The target was an HPt domain-containing protein from Thioclava.

Target sequence: MVNVQTENHGVNLVIAQIRRDFVASLLQRSLTLEALKLAAAAAQDKDQAVFEIGAMAHKIAGVAGTLGFDRLSEISLALDTLIGPAGGGNHATTESWTKVQDLVETLLDEMEALMDQADS

Starting binder sequence: DSFFERSLRRIIKLFKRLFKLAKKRGIDSEDLERLEEVLEELEEELEDEFKDDDDEAAREIFIRFRERLRDAIEEIFAAQ

Predicted complex (target, then binder):
Amino acid sequence: MVNVQTENHGVNLVIAQIRRDFVASLLQRSLTLEALKLAAAAAQDKDQAVFEIGAMAHKIAGVAGTLGFDRLSEISLALDTLIGPAGGGNHATTESWTKVQDLVETLLDEMEALMDQADS
Amino acid sequence: DSFFERSLRRIIKLFKRLFKLAKKRGIDSEDLERLEEVLEELEEELEDEFKDDDDEAAREIFIRFRERLRDAIEEIFAAQ
Repeated sequence: MVNVQTENHGVNLVIAQIRRDFVASLLQRSLTLEALKLAAAAAQDKDQAVFEIGAMAHKIAGVAGTLGFDRLSEISLALDTLIGPAGGGNHATTESWTKVQDLVETLLDEMEALMDQADS
Repeated sequence: DSFFERSLRRIIKLFKRLFKLAKKRGIDSEDLERLEEVLEELEEELEDEFKDDDDEAAREIFIRFRERLRDAIEEIFAAQ
């Protein structure tokens, strides 16, 4: 008899801890993202800052989706797609800074909401 | 709200979270008090002088406080 219920319970406890650690990591990610957003807005290496924003969005989208943070994953994926559309072959271009800026703000708002929930 | 004002207000909130976490860990209160004073000055400047239509003034405030906040954080983490 395979002990499936015990294995599923242990996996759920590990996933719950990974989810808590991920939310805790959002503080540093938010500080980094604010710095990149402001660097891009001040015209200091805008292309590099936008590239790094896209790289962060790509990583967040994958992890958040796996861990069940669906809204965070959705926002991150939209930002990742806007900056570096898959299949387009040109990951260095951004169509519009205004659209990137709006999505970055939405992403920061959701990260803040998750951190606020964890603090309560 | 201008772009820089909104970003500065979020940065303040993020540093207040870092400050709360550092207190729970028993990190040196002198460095934390210095950071808190910088954040209070930033908040007062945003309330008193920051008006909507002046993004250049907001950008200049960000540049001044970004360096001070970075220096304070480096001192705190160097003391770890």

Every structure and effect reported here came from a model's prediction of the interface, and none was measured.

The first step was F3W, and its predicted effect was, in a word, neutral. Phe3, on the binder's first helix, had rested against the target's Lys37, Leu38, Ala41 and Gln101. Tryptophan kept most of this packing and traded Gln101 for contact and a hydrogen bond with Glu105, while binder Phe62 lost Leu38. The gains and losses may have cancelled, and the starting design remained the baseline.

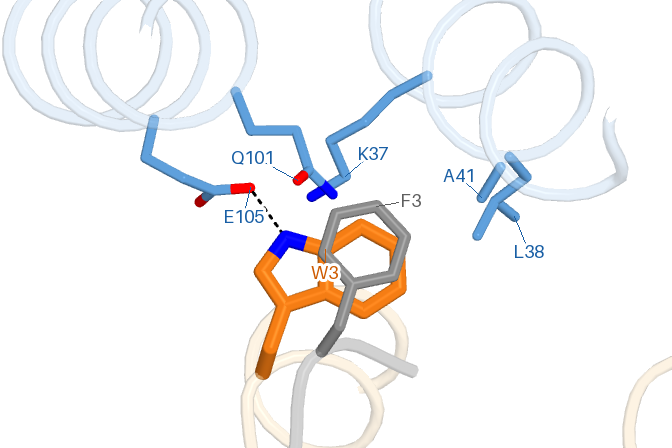
F3W beside target Lys37, Leu38, Ala41, Gln101 and Glu105, with the old side chain gray, the new one orange and the target's residues blue. These views use one predicted model apiece and draw its polar contacts as dashes; only those that persist from model to model count as bonds in the text.

Next came F4M/R10S/L18F: a worse binder, by prediction. The model could not place this variant reliably. In the baseline, Phe4 and Leu18 touched target Leu38 and Leu27, while Arg10 formed salt bridges with Glu34, Glu105, Asp109 and Glu112. Serine has neither the reach nor the charge to replace those bridges, making it a plausible cause, although the swaps were not separated.

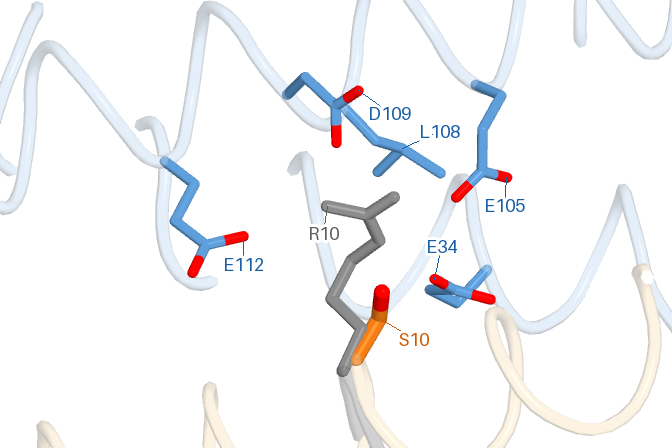
R10S, laid onto the earlier pose, with target Glu34, Glu105, Leu108, Asp109 and Glu112.

Per the model, binding after R6F/F15W moved downward from the baseline. Arg6 had only grazed target Glu105, and Phe15 had lain against Leu31. Removing a positive charge near an acidic surface or crowding Leu31 with a larger ring could each have hurt, but no dependable arrangement emerged to distinguish them.

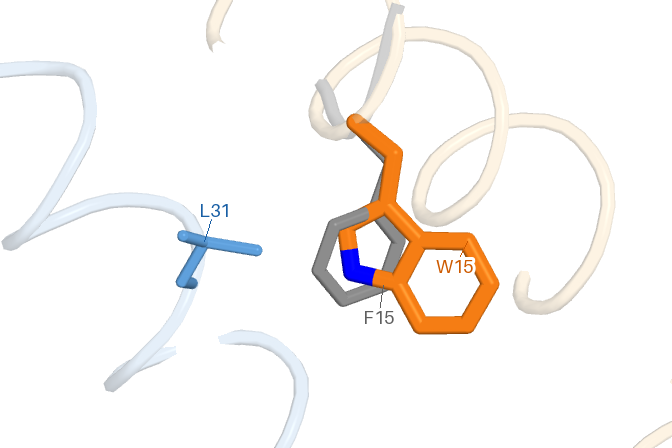
F15W with target Leu31.

For R17E, predicted binding was lower. Arg17 had packed against target Leu27, Met115 and Asp116 and paired its charge with Asp116 and Asp119. Glutamate would probably be repelled by those aspartates, consistent with the variant's uncertain placement.

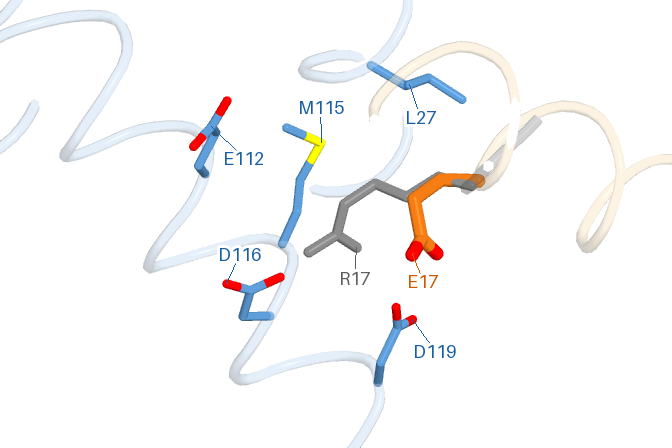
R17E with target Leu27, Glu112, Met115, Asp116 and Asp119.

With R17K/L18E included, the binder was expected to underperform the baseline. Again, the model settled on no reliable complex. Lysine preserved the charge at position 17, though without arginine's broad hydrogen-bonding tip, and glutamate put a charge where Leu18 had met the target's nonpolar Leu27. Either could have been responsible.

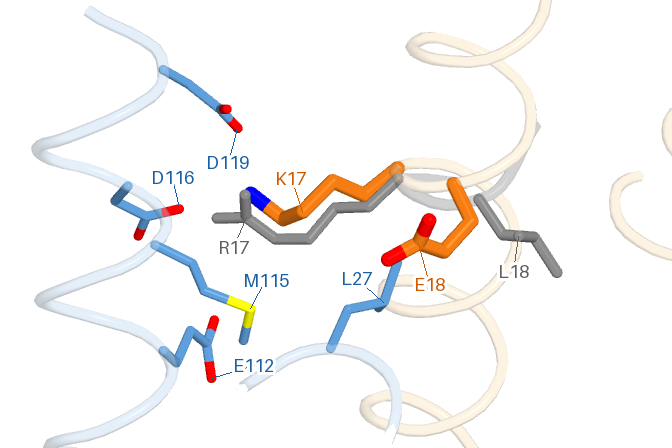
R17K/L18E, laid onto the earlier pose, near target Leu27, Met115, Asp116 and Asp119.

One word summed up the prediction for L14F/R17M/R59S: neutral. Phe14 retained leucine's contacts with target Leu27, Ser30 and Leu31 and also reached Glu112 and Met115. Met17 kept arginine's packing without its salt bridges, but binder Lys20 now paired with Asp119. On the third helix, Ser59 gave up a faint contact with target Ala42. The added packing and substitute bridge may have offset the lost charge, and the baseline stood.

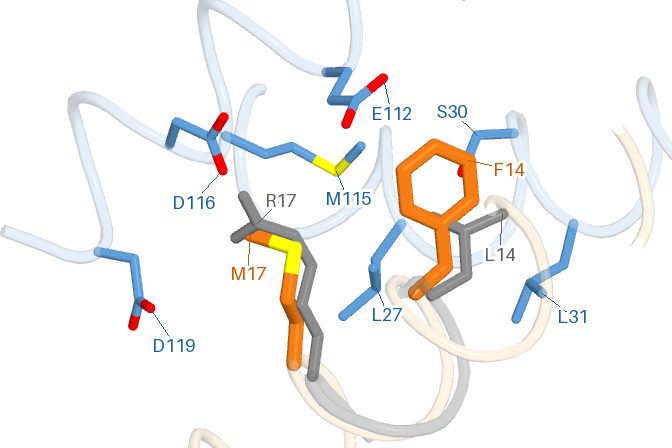
L14F/R17M among target Leu27, Ser30, Leu31, Glu112, Met115, Asp116 and Asp119.

R6Y/S7D/R59M followed: a weaker binder in the model. Its position on the target was unresolved. Arg6 and Arg59 had made only glancing contacts, whereas Ser7 had hydrogen-bonded to target Glu34 and Lys37 and touched Leu38. An aspartate beside Glu34 may have been unfavorable, though it was never tested alone.

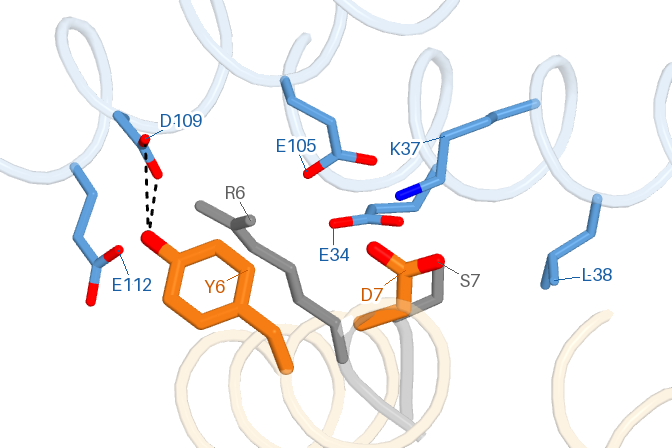
S7D and R6Y near target Glu34, Lys37, Leu38, Glu105 and Asp109.

After K13R, modelled binding moved upward. Lys13 had both packed against target Glu112 and formed a salt bridge with it. Arginine kept the bridge, while packing against Glu112 passed to binder Arg10 and Leu14. Its flat guanidinium group may have engaged the carboxylate in a way that let these neighbors settle closer. This design became the baseline.

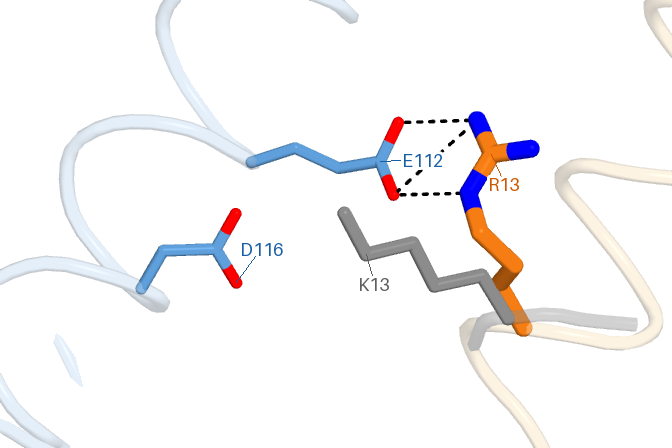
K13R with target Glu112 and Asp116.

For F4M/L18V, computed binding was higher. Met4 kept target Leu38 but not Ala41, which Phe4 had also touched in this baseline, and Val18 still met Leu27. Binder Arg6 gained a salt bridge to Asp109, while Leu14, Phe62 and Phe77 lost contact with target Glu112, Leu38 and Gln28, respectively. Slimmer side chains perhaps let the helix reseat, but the contacts did not clearly explain the gain. Both swaps were carried forward.

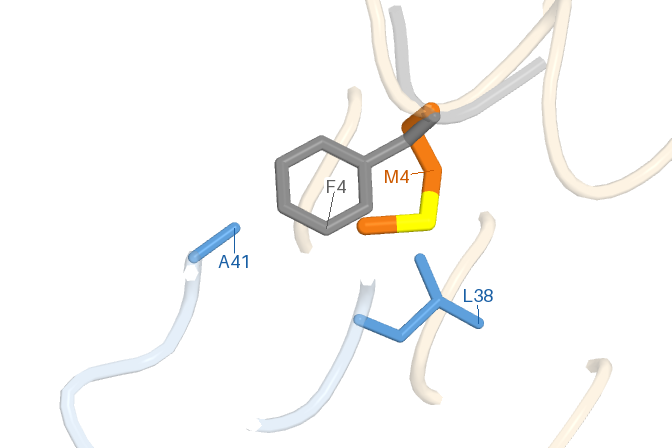
F4M with target Leu38 and Ala41.

As long as it carried R17N/R59Q, the binder was predicted to fall far short of the baseline. Asn17 made only a hydrogen bond to target Asp116, losing arginine's salt bridges, its packing on Leu27 and Met115, and its bond to the Met115 backbone. Gln59 made no lasting contact. Binder Arg25, Ile73 and Phe77 found new partners, but Arg6, Leu14 and Phe15 lost Asp109, Leu27 and Leu31, respectively. Since methionine had been tolerated at position 17 alongside other swaps, length may have mattered as well as charge.

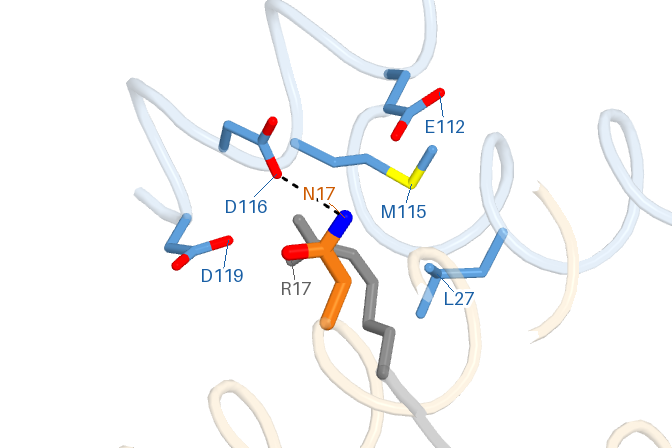
R17N with target Leu27, Glu112, Met115, Asp116 and Asp119.

The predicted effect of L21F was, in a word, neutral. Neither leucine nor phenylalanine at this first-helix position held a contact with the target, so the ring apparently had little to add. It was not kept.

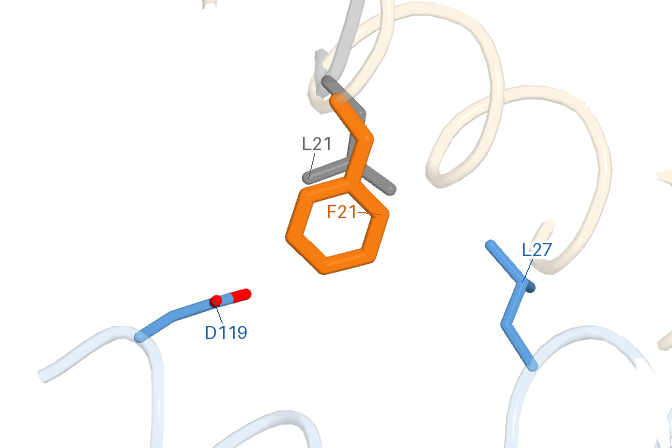
L21F near target Leu27 and Asp119.

Then came R68K: essentially no change in predicted binding. This third-helix position did not engage the target with either side chain, and the swap conserved its charge. The baseline stayed as it was.

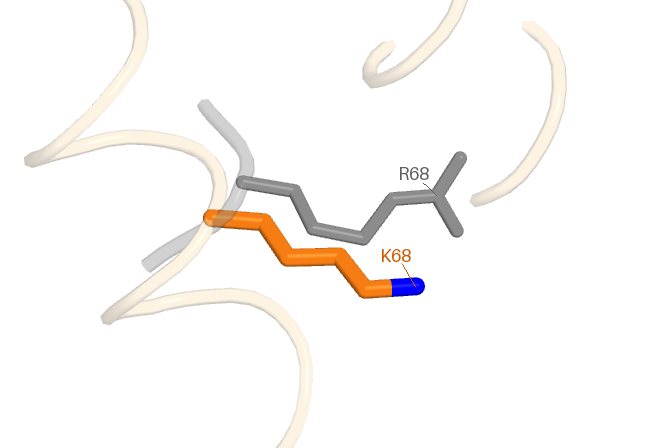
R68K, with no target residue close enough to be drawn.

Per the model, F3I moved binding downward. Where Phe3 had packed firmly, isoleucine merely brushed target Lys37, Gln101 and Glu105 and left Leu38 and Ala41 altogether. Binder Phe62 regained Leu38, but the design still trailed. Together with the tolerance of tryptophan, this suggested that the site needed the reach and broad face of an aromatic ring.

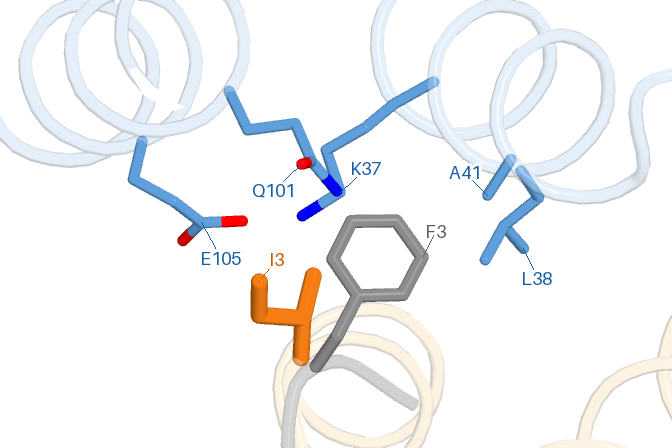
F3I with target Lys37, Leu38, Ala41, Gln101 and Glu105.

For R10Y, expected binding was far lower. The variant could not be positioned with confidence. Despite lying near the like charge of target Lys37, Arg10 had bridged Glu34, Glu105, Asp109 and Glu112 and packed against Leu108. Tyrosine offered bulk without charge, so this single swap pointed to the importance of a long, positive side chain within the acidic cluster.

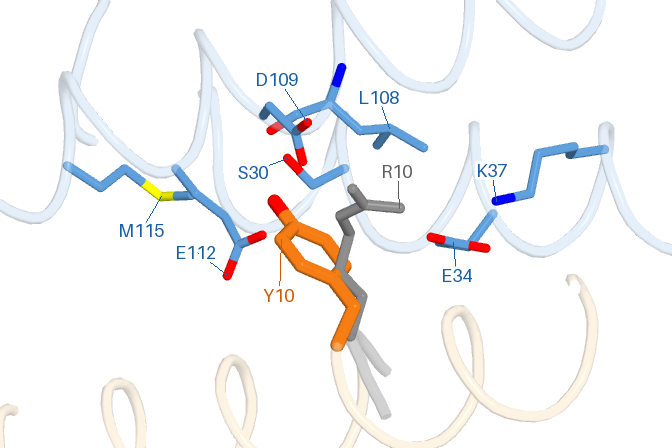
R10Y, laid onto the earlier pose, near target Glu34, Lys37, Leu108, Asp109 and Glu112.

With F19H/R66Y/L69M in place, the binder was predicted to outbind the baseline by a wide margin. None of the original residues had held a target contact, nor did His19. On the third helix, however, Tyr66 now lay against target Leu31 and Ala35, Met69 against Leu31, and Phe62 against Glu34, Ala35 and Leu38. Binder Ser7, Arg10 and Ile11 lost packing on Leu38, Glu112 and Glu34, respectively. Fuller coverage of this nonpolar strip by a second helix probably outweighed those losses, though no swap could be credited individually. All were carried forward.

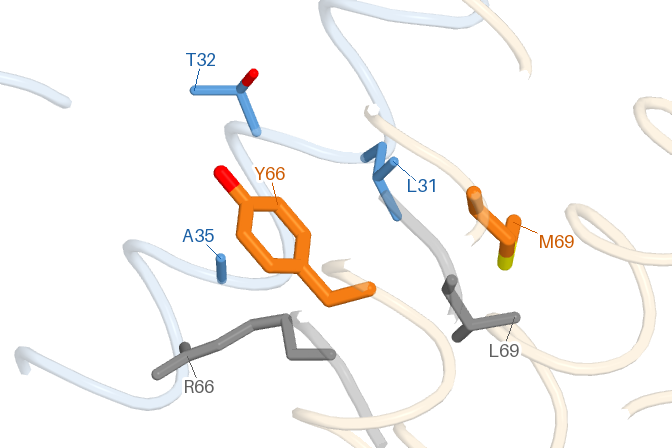
R66Y/L69M with target Leu31, Thr32 and Ala35, the old binder laid onto the new pose.

Put briefly, the prediction for F3I/R59N/F62W was far worse. Ile3 again lost target Leu38, Asn59 lacked the hydrogen bond that Arg59 now made to the Leu38 backbone, and Trp62 exchanged Glu34 for Leu31. Binder Ser7 regained Leu38. F3I had already been unfavorable alone, but the other swaps may have deepened the loss.

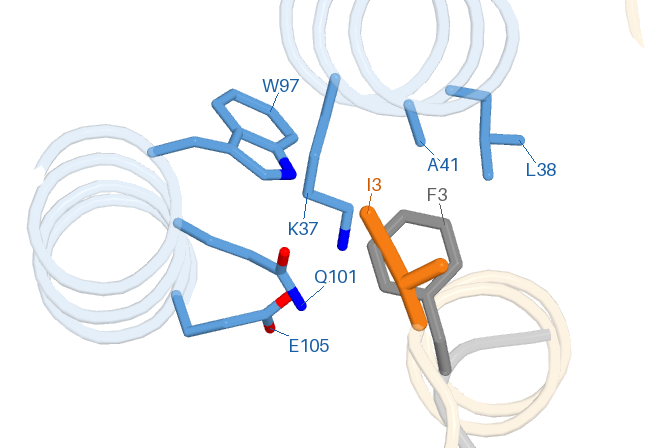
F3I with target Lys37, Leu38, Ala41, Trp97, Gln101 and Glu105.

The best design overall therefore carried F4M/K13R/L18V/F19H/R66Y/L69M. It had a confidently modelled interface and was predicted to bind far better than the start.

Final binder sequence: DSFMERSLRRIIRLFKRVHKLAKKRGIDSEDLERLEEVLEELEEELEDEFKDDDDEAAREIFIRFYERMRDAIEEIFAAQ

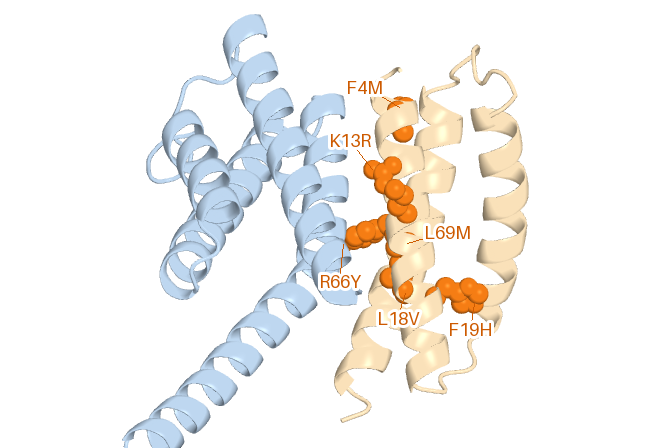
The whole final complex, with the target pale blue, the binder pale orange and side chains that differ from the start as orange spheres.

The predictions favored a binder that met the target's acidic patch with long, positive side chains: Arg10 at Glu34, Glu105, Asp109 and Glu112, Arg13 at Glu112, and Arg17 at Asp116 and Asp119, with Arg6 pairing with Glu105. They also favored an aromatic residue at position 3 against target Lys37, Leu38 and Ala41, and modest nonpolar residues, Met4 and Val18, at Leu38 and Leu27. The small, polar Ser7 supplied hydrogen bonds to target Glu34 and Lys37.

On the third helix, the preferred design covered target Leu31, Ala35 and Leu38 with the aromatic or flexible nonpolar side chains of Phe62, Tyr66 and Met69, flanked by Arg59 at the Leu38 backbone and by Ile73 and Phe77 near Leu27, Gln28 and Ala24. Swaps at binder positions 21 and 68 offered nothing. The predictions argued most directly against isoleucine at 3, loss of the charge at 10 and an acid at 17, and, from combined swaps only, against a short side chain at 17 or acids at 7 and 18.